Antibody Fv variants against a winged helix-turn-helix transcriptional regulator

A histidine at the end of a short helix marks this site on a winged helix-turn-helix transcriptional regulator. Both the heavy chain (HC) and the light chain (LC) of the starting Fv touch it. All structures and binding effects here are computed predictions, and none is an experimental measurement.

Target sequence: MSTAFQAIADPSRRSVLDLLAEGERSVSELLGHFRFSQPALSKHLKILRDAGLVVARAEGRLRMYSLRAEGLRSVAEWVRHYERFWTERLDDLGRLLDEDQAARARQGGGAGKTKRQARRTTTRRKNR

Starting Fv: VH: QVQLVQSGAEVKKPGASVKVSCKAFGYTFTGYFIHWVRQAPGQGLEWVGWISFSAGDTKYAQKFQGRVTMTRDTSISTAYMELSRLRSDDTAVYYCARLSAGRSASQNHVWGQGTMVTVSS VL: DIQMTQSPSSVSASVGDRVTIACRASQDISNKLNWYQQRPGKAPQLLIYAANKLASGVPSRFSGSGSGTDFTLTINSLQPEDFATYYCQQRFLIPYTFGGGTKLEIK

The predicted pose of the binder on its target:
């Protein structure tokens, strides 16, 4: 049995999900976008379906696959739980870069260039 | 909100190579495709290829097979396109783009500013 | 490769006019068609996806229709900012080919 975590561990299966995020696709459309053999694609689709990440429906003679994003909820909640560690590290890096820039300004007066460092903010972006 | 920023303009001789970078800011870069599209001066848009940022899988339009290589570095949220054995008809603006078309398309559909590559003797 | 044929290649129109742009695919592409607007010197911007769905923030005077091989972009009551070049692109199979473009000019 495939959990959502196991299903998305494979880079090829993540790419299939990304394509399906744009809308439903037939098996032949999926084969045309990747270097899978048909048996390999069928195995990937089964793993994704068993994990609840895709659904299939018949449309005439075609089998259409679509994304079931609700199946990723557990992954999203797990990642969100750890987000604070990521944010704290970015803040620490920003502080260290500011200190390094200040030190270079004191040392590098002859070069005459002031570098702006990119910082993660909700309201500001640096160009150049 | 996602923004794609590309490297600056390049002037190259025929036979040389060029490598254009495309750095993503704002939203997470993983889990989607970066497309490369070019536009020769006064001409239409031409799809060059794509890279799956999460998997690194690539697909190229047939006319570029053997001359283009697309790569990415997930640690710095950057995609690259390298075009080799340049000729004068490779002169164009090269765009990177996230060409998603789902319900939040305008939030997830974004183009870089373009990189002019000029190939002249 | 799937060939995308746009017509007309250019059109002159006045503010307030209604303009229709056609795009034909060389094979059935279902509803996998995007429309883009490109102003001079700028990157293209998405107008329509899945043949008939407006992208977020696009004015309702833009509409798309069609499926299979024949598609249409319609602009009702042209505004000054609508004078640009328009491209269709199929998203059915790679390579994701574009139409040749339609330049919309002020009469």
């Amino acid at each position: 049995m495939s959990t959502a975590f196991q299903a998305i561990a494979d880079p090829s299966r993540r790419s299939v999900l990304d394509l399906l995020a744009e809308g439903e696709r037939s098996v032949s459309e999926l084969l045309g976008h990747f270097r899978f053999s048909q048996p390999a694609l069928s195995k990937h689709l089964k793993i994704l379906r068993d994990a609840g990440l895709v659904v299939a429906r018949a449309e005439g003679r075609l089998r259409m696959y679509s994304l079931r994003a609700e199946g990723l909820r557990s992954v999203a909640e797990w990642v969100r739980h750890y987000e604070r560690f990521w944010t704290e590290r970015l803040d620490d890096l920003g502080r260290l870069l500011d200190e390094d820039q200040a030190a270079r300004a004191r040392q590098g007066g002859g070069a005459g260039k002031t570098k702006r460092q990119a910082r993660r903010t909700t309201t500001r972006r640096k160009n150049r | 909100q996602v923004q794609l920023v590309q490297s600056g303009a390049e002037v190259k001789k025929p036979g040389a190579s060029v490598k254009v970078s495309c750095k993503a800011f704002g939203y997470t870069f993983t889990g989607y495709f970066i497309h490369w599209v070019r536009q020769a001066p006064g001409q239409g848009l031409e799809w060059v290829g794509w890279i799956s940022f999460s998997a690194g899988d690539t697909k190229y339009a047939q006319k570029f097979q053997g001359r283009v290589t697309m790569t990415r570095d997930t640690s710095i949220s950057t995609a690259y396109m390298e075009l080799s054995r340049l000729r004068s008809d490779d002169t164009a603006v090269y765009y990177c783009a996230r060409l998603s078309a789902g319900r939040s398309a305008s939030q997830n559909h974004v183009w870089g500013q373009g990189t002019m590559v000029t190939v002249s003797s | 490769d799937i060939q995308m044929t746009q017509s007309p290649s250019s059109v002159s129109a006045s503010v307030g006019d209604r303009v229709t742009i056609a795009c034909r695919a060389s094979q059935d592409i279902s509803n996998k068609l995007n429309w883009y607007q490109q102003r001079p010197g700028k990157a293209p911007q998405l107008l329509i996806y899945a043949a008939n769905k407006l992208a977020s923030g696009v004015p309702s005077r833009f509409s798309g229709s069609g499926s299979g091989t024949d598609f249409t972009l319609t602009i009702n009551s042209l505004q000054p900012e609508d004078f640009a070049t328009y491209y269709c692109q199929q998203r059915f199979l790679i390579p994701y080919t574009f139409g040749g473009g339609t330049k919309l000019e002020i009469k």

Numbering runs sequentially along each chain and follows no antibody scheme. At the start, that histidine, target H33, lies against HC W50, LC I94 and LC Y96. HC F33 rests on target S15, D18, L19 and F34, while LC K32 and LC R91 form salt bridges with target E29 and E22, respectively. Each variant is made from, and compared with, the parent sequence, meaning the best design so far.

1. With HC F29Q + LC R91Y, predicted affinity rises, and this variant becomes the parent sequence. In CDR-L3, tyrosine gives up the salt bridge to target E22 but keeps the backbone hydrogen bond to target R25. The pose shifts, bringing HC S100 against target E22 and LC K32 against target E29. HC position 29 has no steady target contact before or after. A neutral ring may suit the surroundings of target R25 better than another positive charge, though the substitutions are not tested separately.

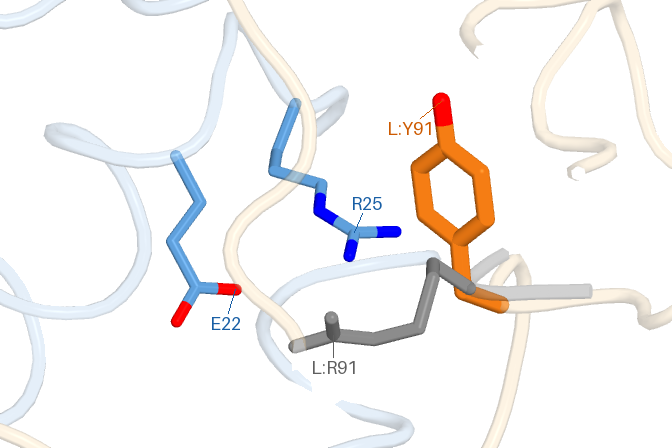
LC R91Y is shown with target E22 and R25, with the old side chain gray, the new one orange and the target residues blue. Here and below, any dashes link polar atoms that lie close in one sampled model; the text counts only contacts that most of the models share.

2. Predicted affinity falls with HC S100L + HC A101D. In CDR-H3, leucine lies against target E22 as serine does, and aspartate, like alanine, only grazes it. The pose shifts and puts HC K59 near the like-charged target R35. Placing an acid near a glutamate may also be costly.

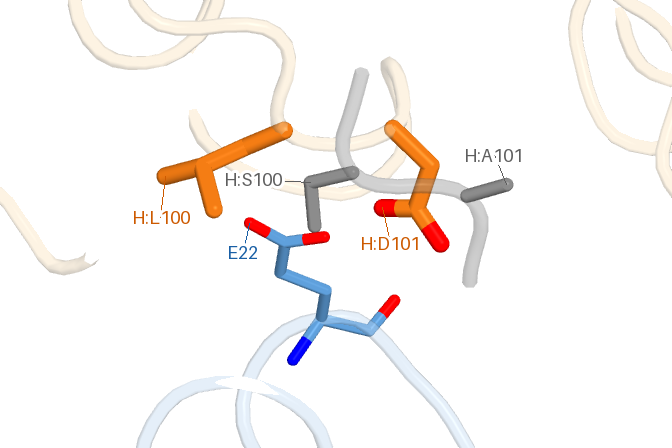
HC S100L + HC A101D is shown with target E22.

3. For HC S100A + HC A101K, predicted affinity falls. Alanine loses most of serine's contact with target E22, while lysine settles against that residue without a salt bridge. In the shifted pose, LC K32 loses its hydrogen bond to the target E24 backbone. New HC hydrogen bonds to target D18 and E22 apparently do not compensate.

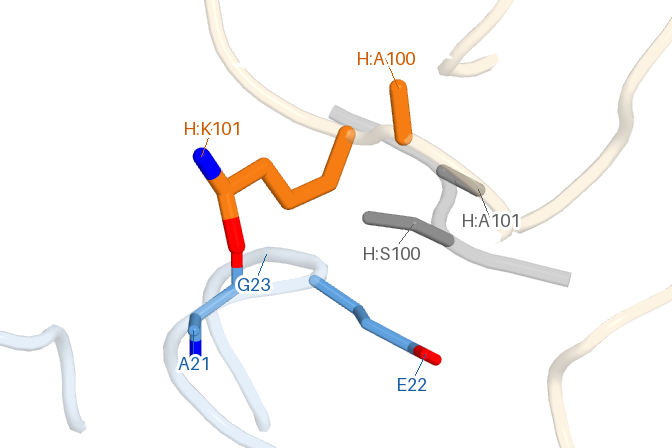
HC S100A + HC A101K appears beside target A21, E22 and G23.

4. HC S104R + LC I94L makes predicted affinity rise, and both substitutions join the parent sequence. Leucine in CDR-L3 keeps the packing against target H33 and adds a backbone-to-backbone hydrogen bond with target G32. Moving the side-chain branch away from the backbone may let the loop fit more closely. HC position 104 goes from brushing target A21 to no steady contact, so the contacts do not explain any contribution it makes.

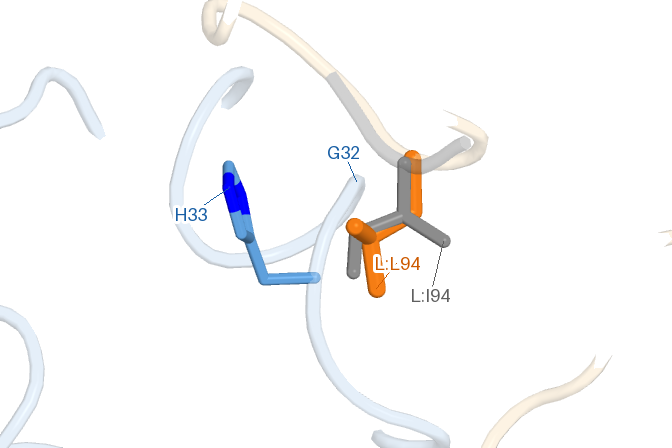
LC I94L is shown with target G32 and H33.

5. HC Q29F + LC L93V leaves predicted affinity about level, and the parent sequence stays. Valine covers target G32 as leucine does, and the restored phenylalanine makes no steady target contact. This suggests that LC R91Y is the more important change in variant 1.

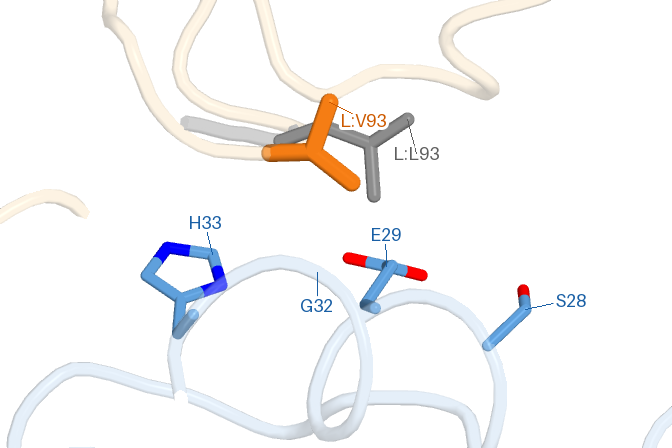
LC L93V is drawn with target S28, E29, G32 and H33.

6. Under HC F33M + HC G102L, predicted affinity falls. Methionine in CDR-H1 still reaches target S15, D18 and L19, but trades target F34 for E22. Leucine in CDR-H3 leans on target E22 and G23, without glycine's backbone hydrogen bond to E22. The loss of aromatic packing, of glycine's backbone freedom, or of both could be responsible.

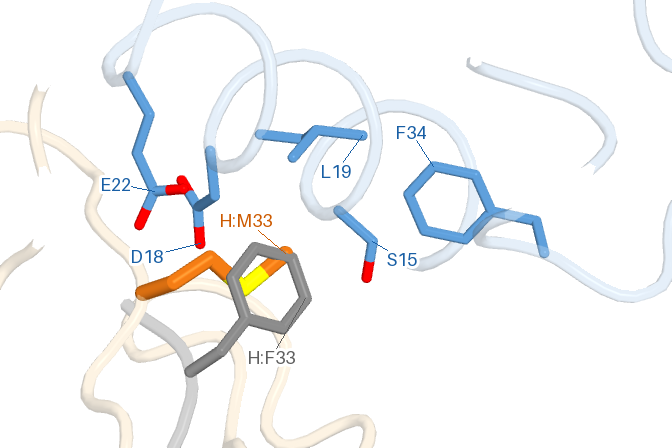
HC F33M is shown among target S15, D18, L19, E22 and F34.

7. With LC Y91F + LC Y96K, predicted affinity falls sharply. LC position 91 keeps its backbone hydrogen bond to target R25. LC position 96, also in CDR-L3, loses its hydrogen bonds to target R25 and H33 and its packing on the histidine, and now holds a positive charge near the arginine. The lysine is therefore the likelier cause.

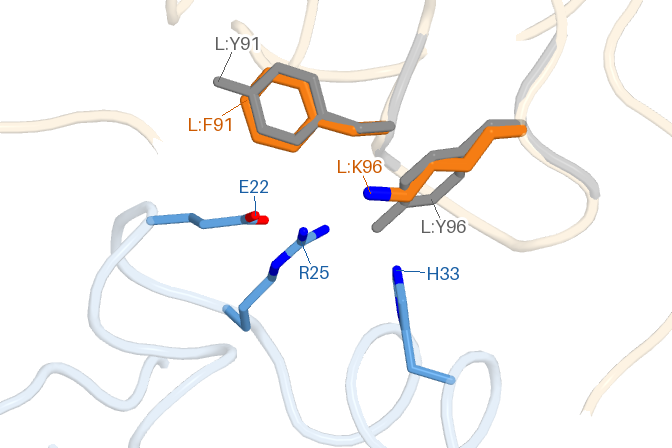
LC Y91F + LC Y96K is shown with target E22, R25 and H33, with the old binder laid onto the new pose.

8. Predicted affinity falls for HC Y32N + HC A55I. Either residue at HC position 32 only skims target D18, and isoleucine in CDR-H2 meets target P11 as alanine does. The pose shifts, however, parting HC W50 from target F34 and breaking the hydrogen bond between LC L94 and target G32. Extra bulk against the proline may displace the Fv.

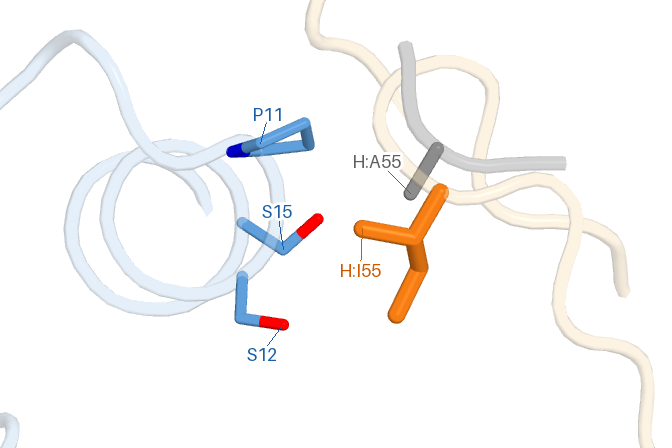
HC A55I appears with target P11, S12 and S15, with the old binder overlaid on the new pose.

9. LC Y91R + LC L94I restores the starting light chain, and predicted affinity falls steeply. Arginine regains the salt bridge to target E22 but sits near the positive target R25. Isoleucine loses the backbone hydrogen bond to target G32 and hardly reaches target H33. As the pose shifts, HC F33 and HC W50 leave target F34. The salt bridge seems a poor exchange for that fit.

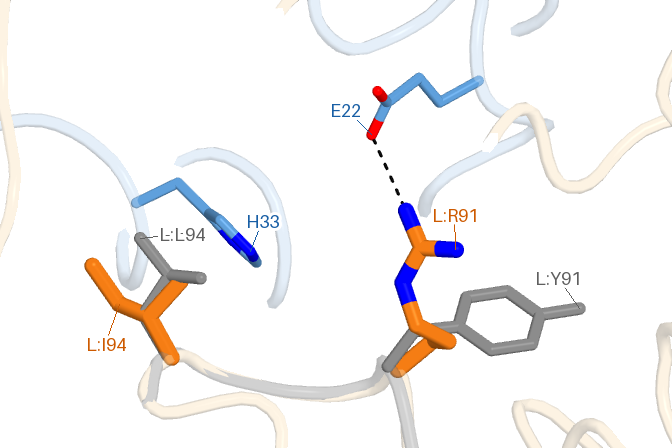
LC Y91R + LC L94I is drawn with target E22 and H33, with the old binder placed on the new pose.

10. With HC G31Y + LC F92H, predicted affinity falls. Tyrosine in CDR-H1 makes only glancing contact with target D18, as glycine does. Histidine in CDR-L3 stays against target E29 and gains a backbone hydrogen bond to target R25. However, LC K32 and LC L94 lose their hydrogen bonds to the target backbone, which may outweigh that gain.

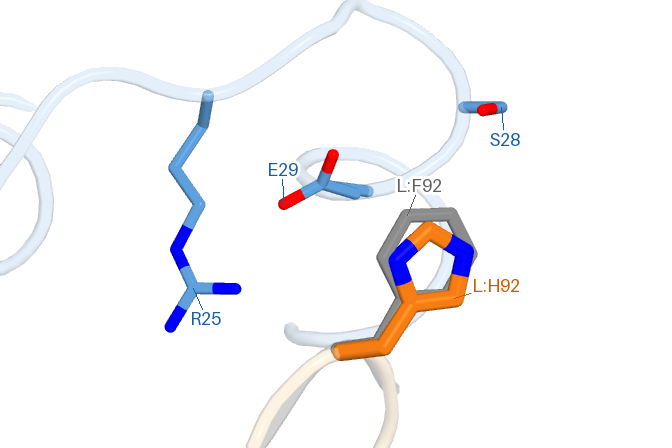
LC F92H is shown with target R25, S28 and E29.

11. LC Y91R + LC F92Y makes predicted affinity fall. Arginine again pairs with target E22, while tyrosine stays on target E29 and adds a backbone hydrogen bond to target R25. The shifted pose separates HC W50 from target F34 and breaks the hydrogen bond between HC G102 and target E22. Once more, the salt bridge appears to come at the expense of contacts elsewhere.

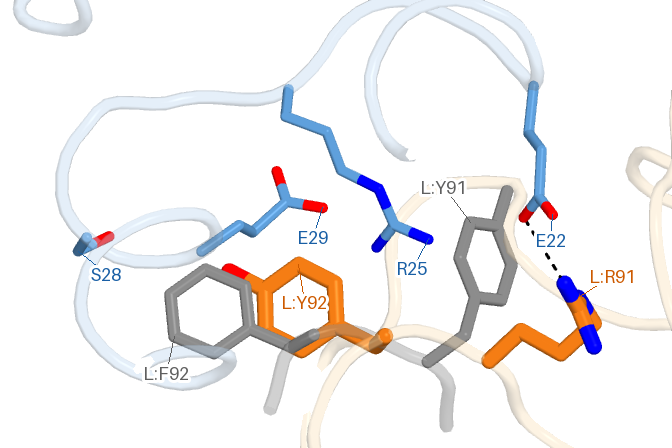
LC Y91R + LC F92Y appears beside target E22, R25, S28 and E29.

12. For LC F92K + LC L94S, predicted affinity falls a long way. Lysine keeps the packing on target E29 and adds a salt bridge to it. Serine loses the backbone hydrogen bond to target G32 and most contact with target H33, and CDR-H3 loses contacts with target E22 as the pose moves. Serine is probably too small and polar to replace leucine, though lysine may share the cost.

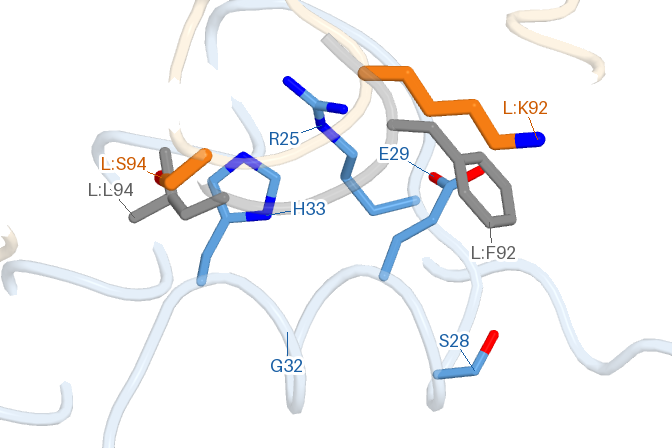
LC F92K + LC L94S is shown with target R25, S28, E29, G32 and H33.

13. With HC Y27F + LC K32R, predicted affinity is essentially unchanged, and the parent sequence is kept. Arginine in CDR-L1 reproduces lysine's salt bridge to target E29 and its hydrogen bond to the target E24 backbone. Phenylalanine in CDR-H1 drops tyrosine's contact with target T123, which appears to matter little.

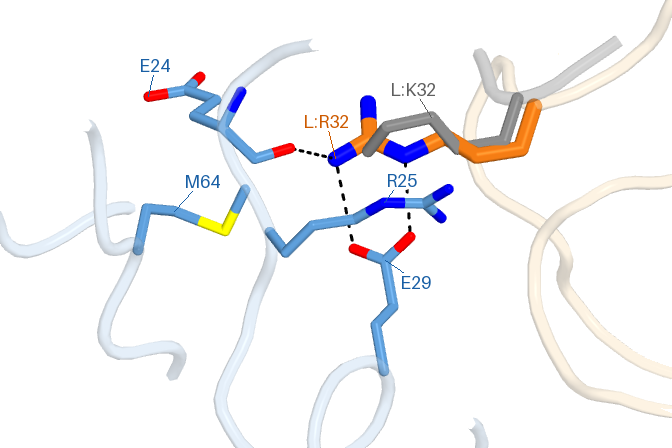
LC K32R is drawn with target E24, R25, E29 and M64.

14. Under LC K32G + LC L94W, predicted affinity falls sharply. The Fv cannot be placed reliably, so its new contacts are unknown. Glycine removes the side chain that pairs with target E29, and tryptophan may be too large for leucine's place beside target G32 and H33.

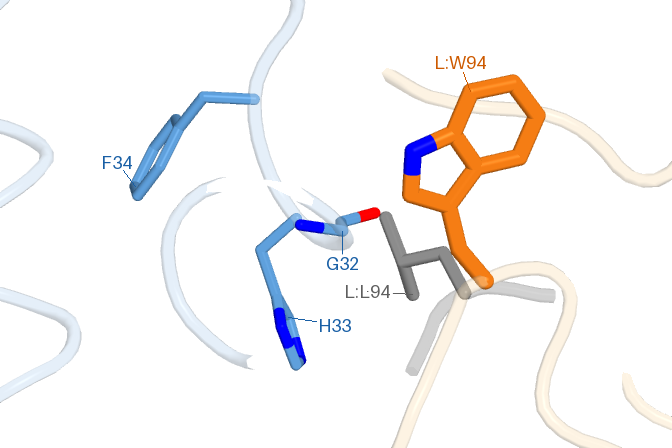
LC L94W is shown with target G32, H33 and F34.

15. LC L94Q + LC Y96V brings a large fall in predicted affinity. The modelled pose is too uncertain to interpret. In the parent sequence both positions press on target H33, so a polar glutamine and a short valine plausibly strip away that cover, along with tyrosine's hydrogen bonds to target R25 and H33.

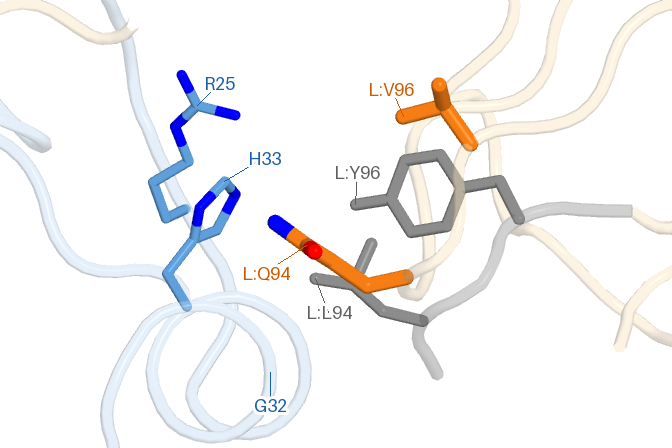
LC L94Q + LC Y96V appears with target R25, G32 and H33.

The best design is variant 4, carrying HC F29Q + HC S104R + LC R91Y + LC I94L. Its predicted affinity is far above that of the starting Fv, and its interface is modelled with confidence.

Final Fv: VH: QVQLVQSGAEVKKPGASVKVSCKAFGYTQTGYFIHWVRQAPGQGLEWVGWISFSAGDTKYAQKFQGRVTMTRDTSISTAYMELSRLRSDDTAVYYCARLSAGRRASQNHVWGQGTMVTVSS VL: DIQMTQSPSSVSASVGDRVTIACRASQDISNKLNWYQQRPGKAPQLLIYAANKLASGVPSRFSGSGSGTDFTLTINSLQPEDFATYYCQQYFLLPYTFGGGTKLEIK

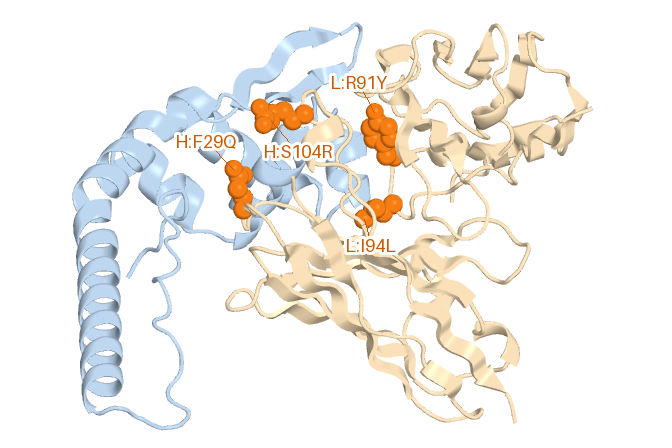
The final complex is shown with the target pale blue, the binder pale orange and the side chains that differ from the start as orange spheres.

The predictions favor a binder that encloses target H33 with a leucine at LC 94, a hydrogen-bonding tyrosine at LC 96 and the ring of HC W50. Along target E24, R25 and E29, they favor tyrosine at LC 91, phenylalanine at LC 92 and either lysine or arginine at LC 32. On the heavy chain, they favor an aromatic HC F33 against target L19 and F34, a small HC A55 at target P11, and compact HC S100 and HC G102 at target E22. HC 27, HC 29 and LC 93 appear tolerant of the substitutions tried.

Because substitutions come in pairs, these preferences are inferences. The predictions argue against charge at HC 101 or LC 96, against polar, very large or beta-branched residues at LC 94, and against trading the rings at LC 91 and LC 92 for salt bridges.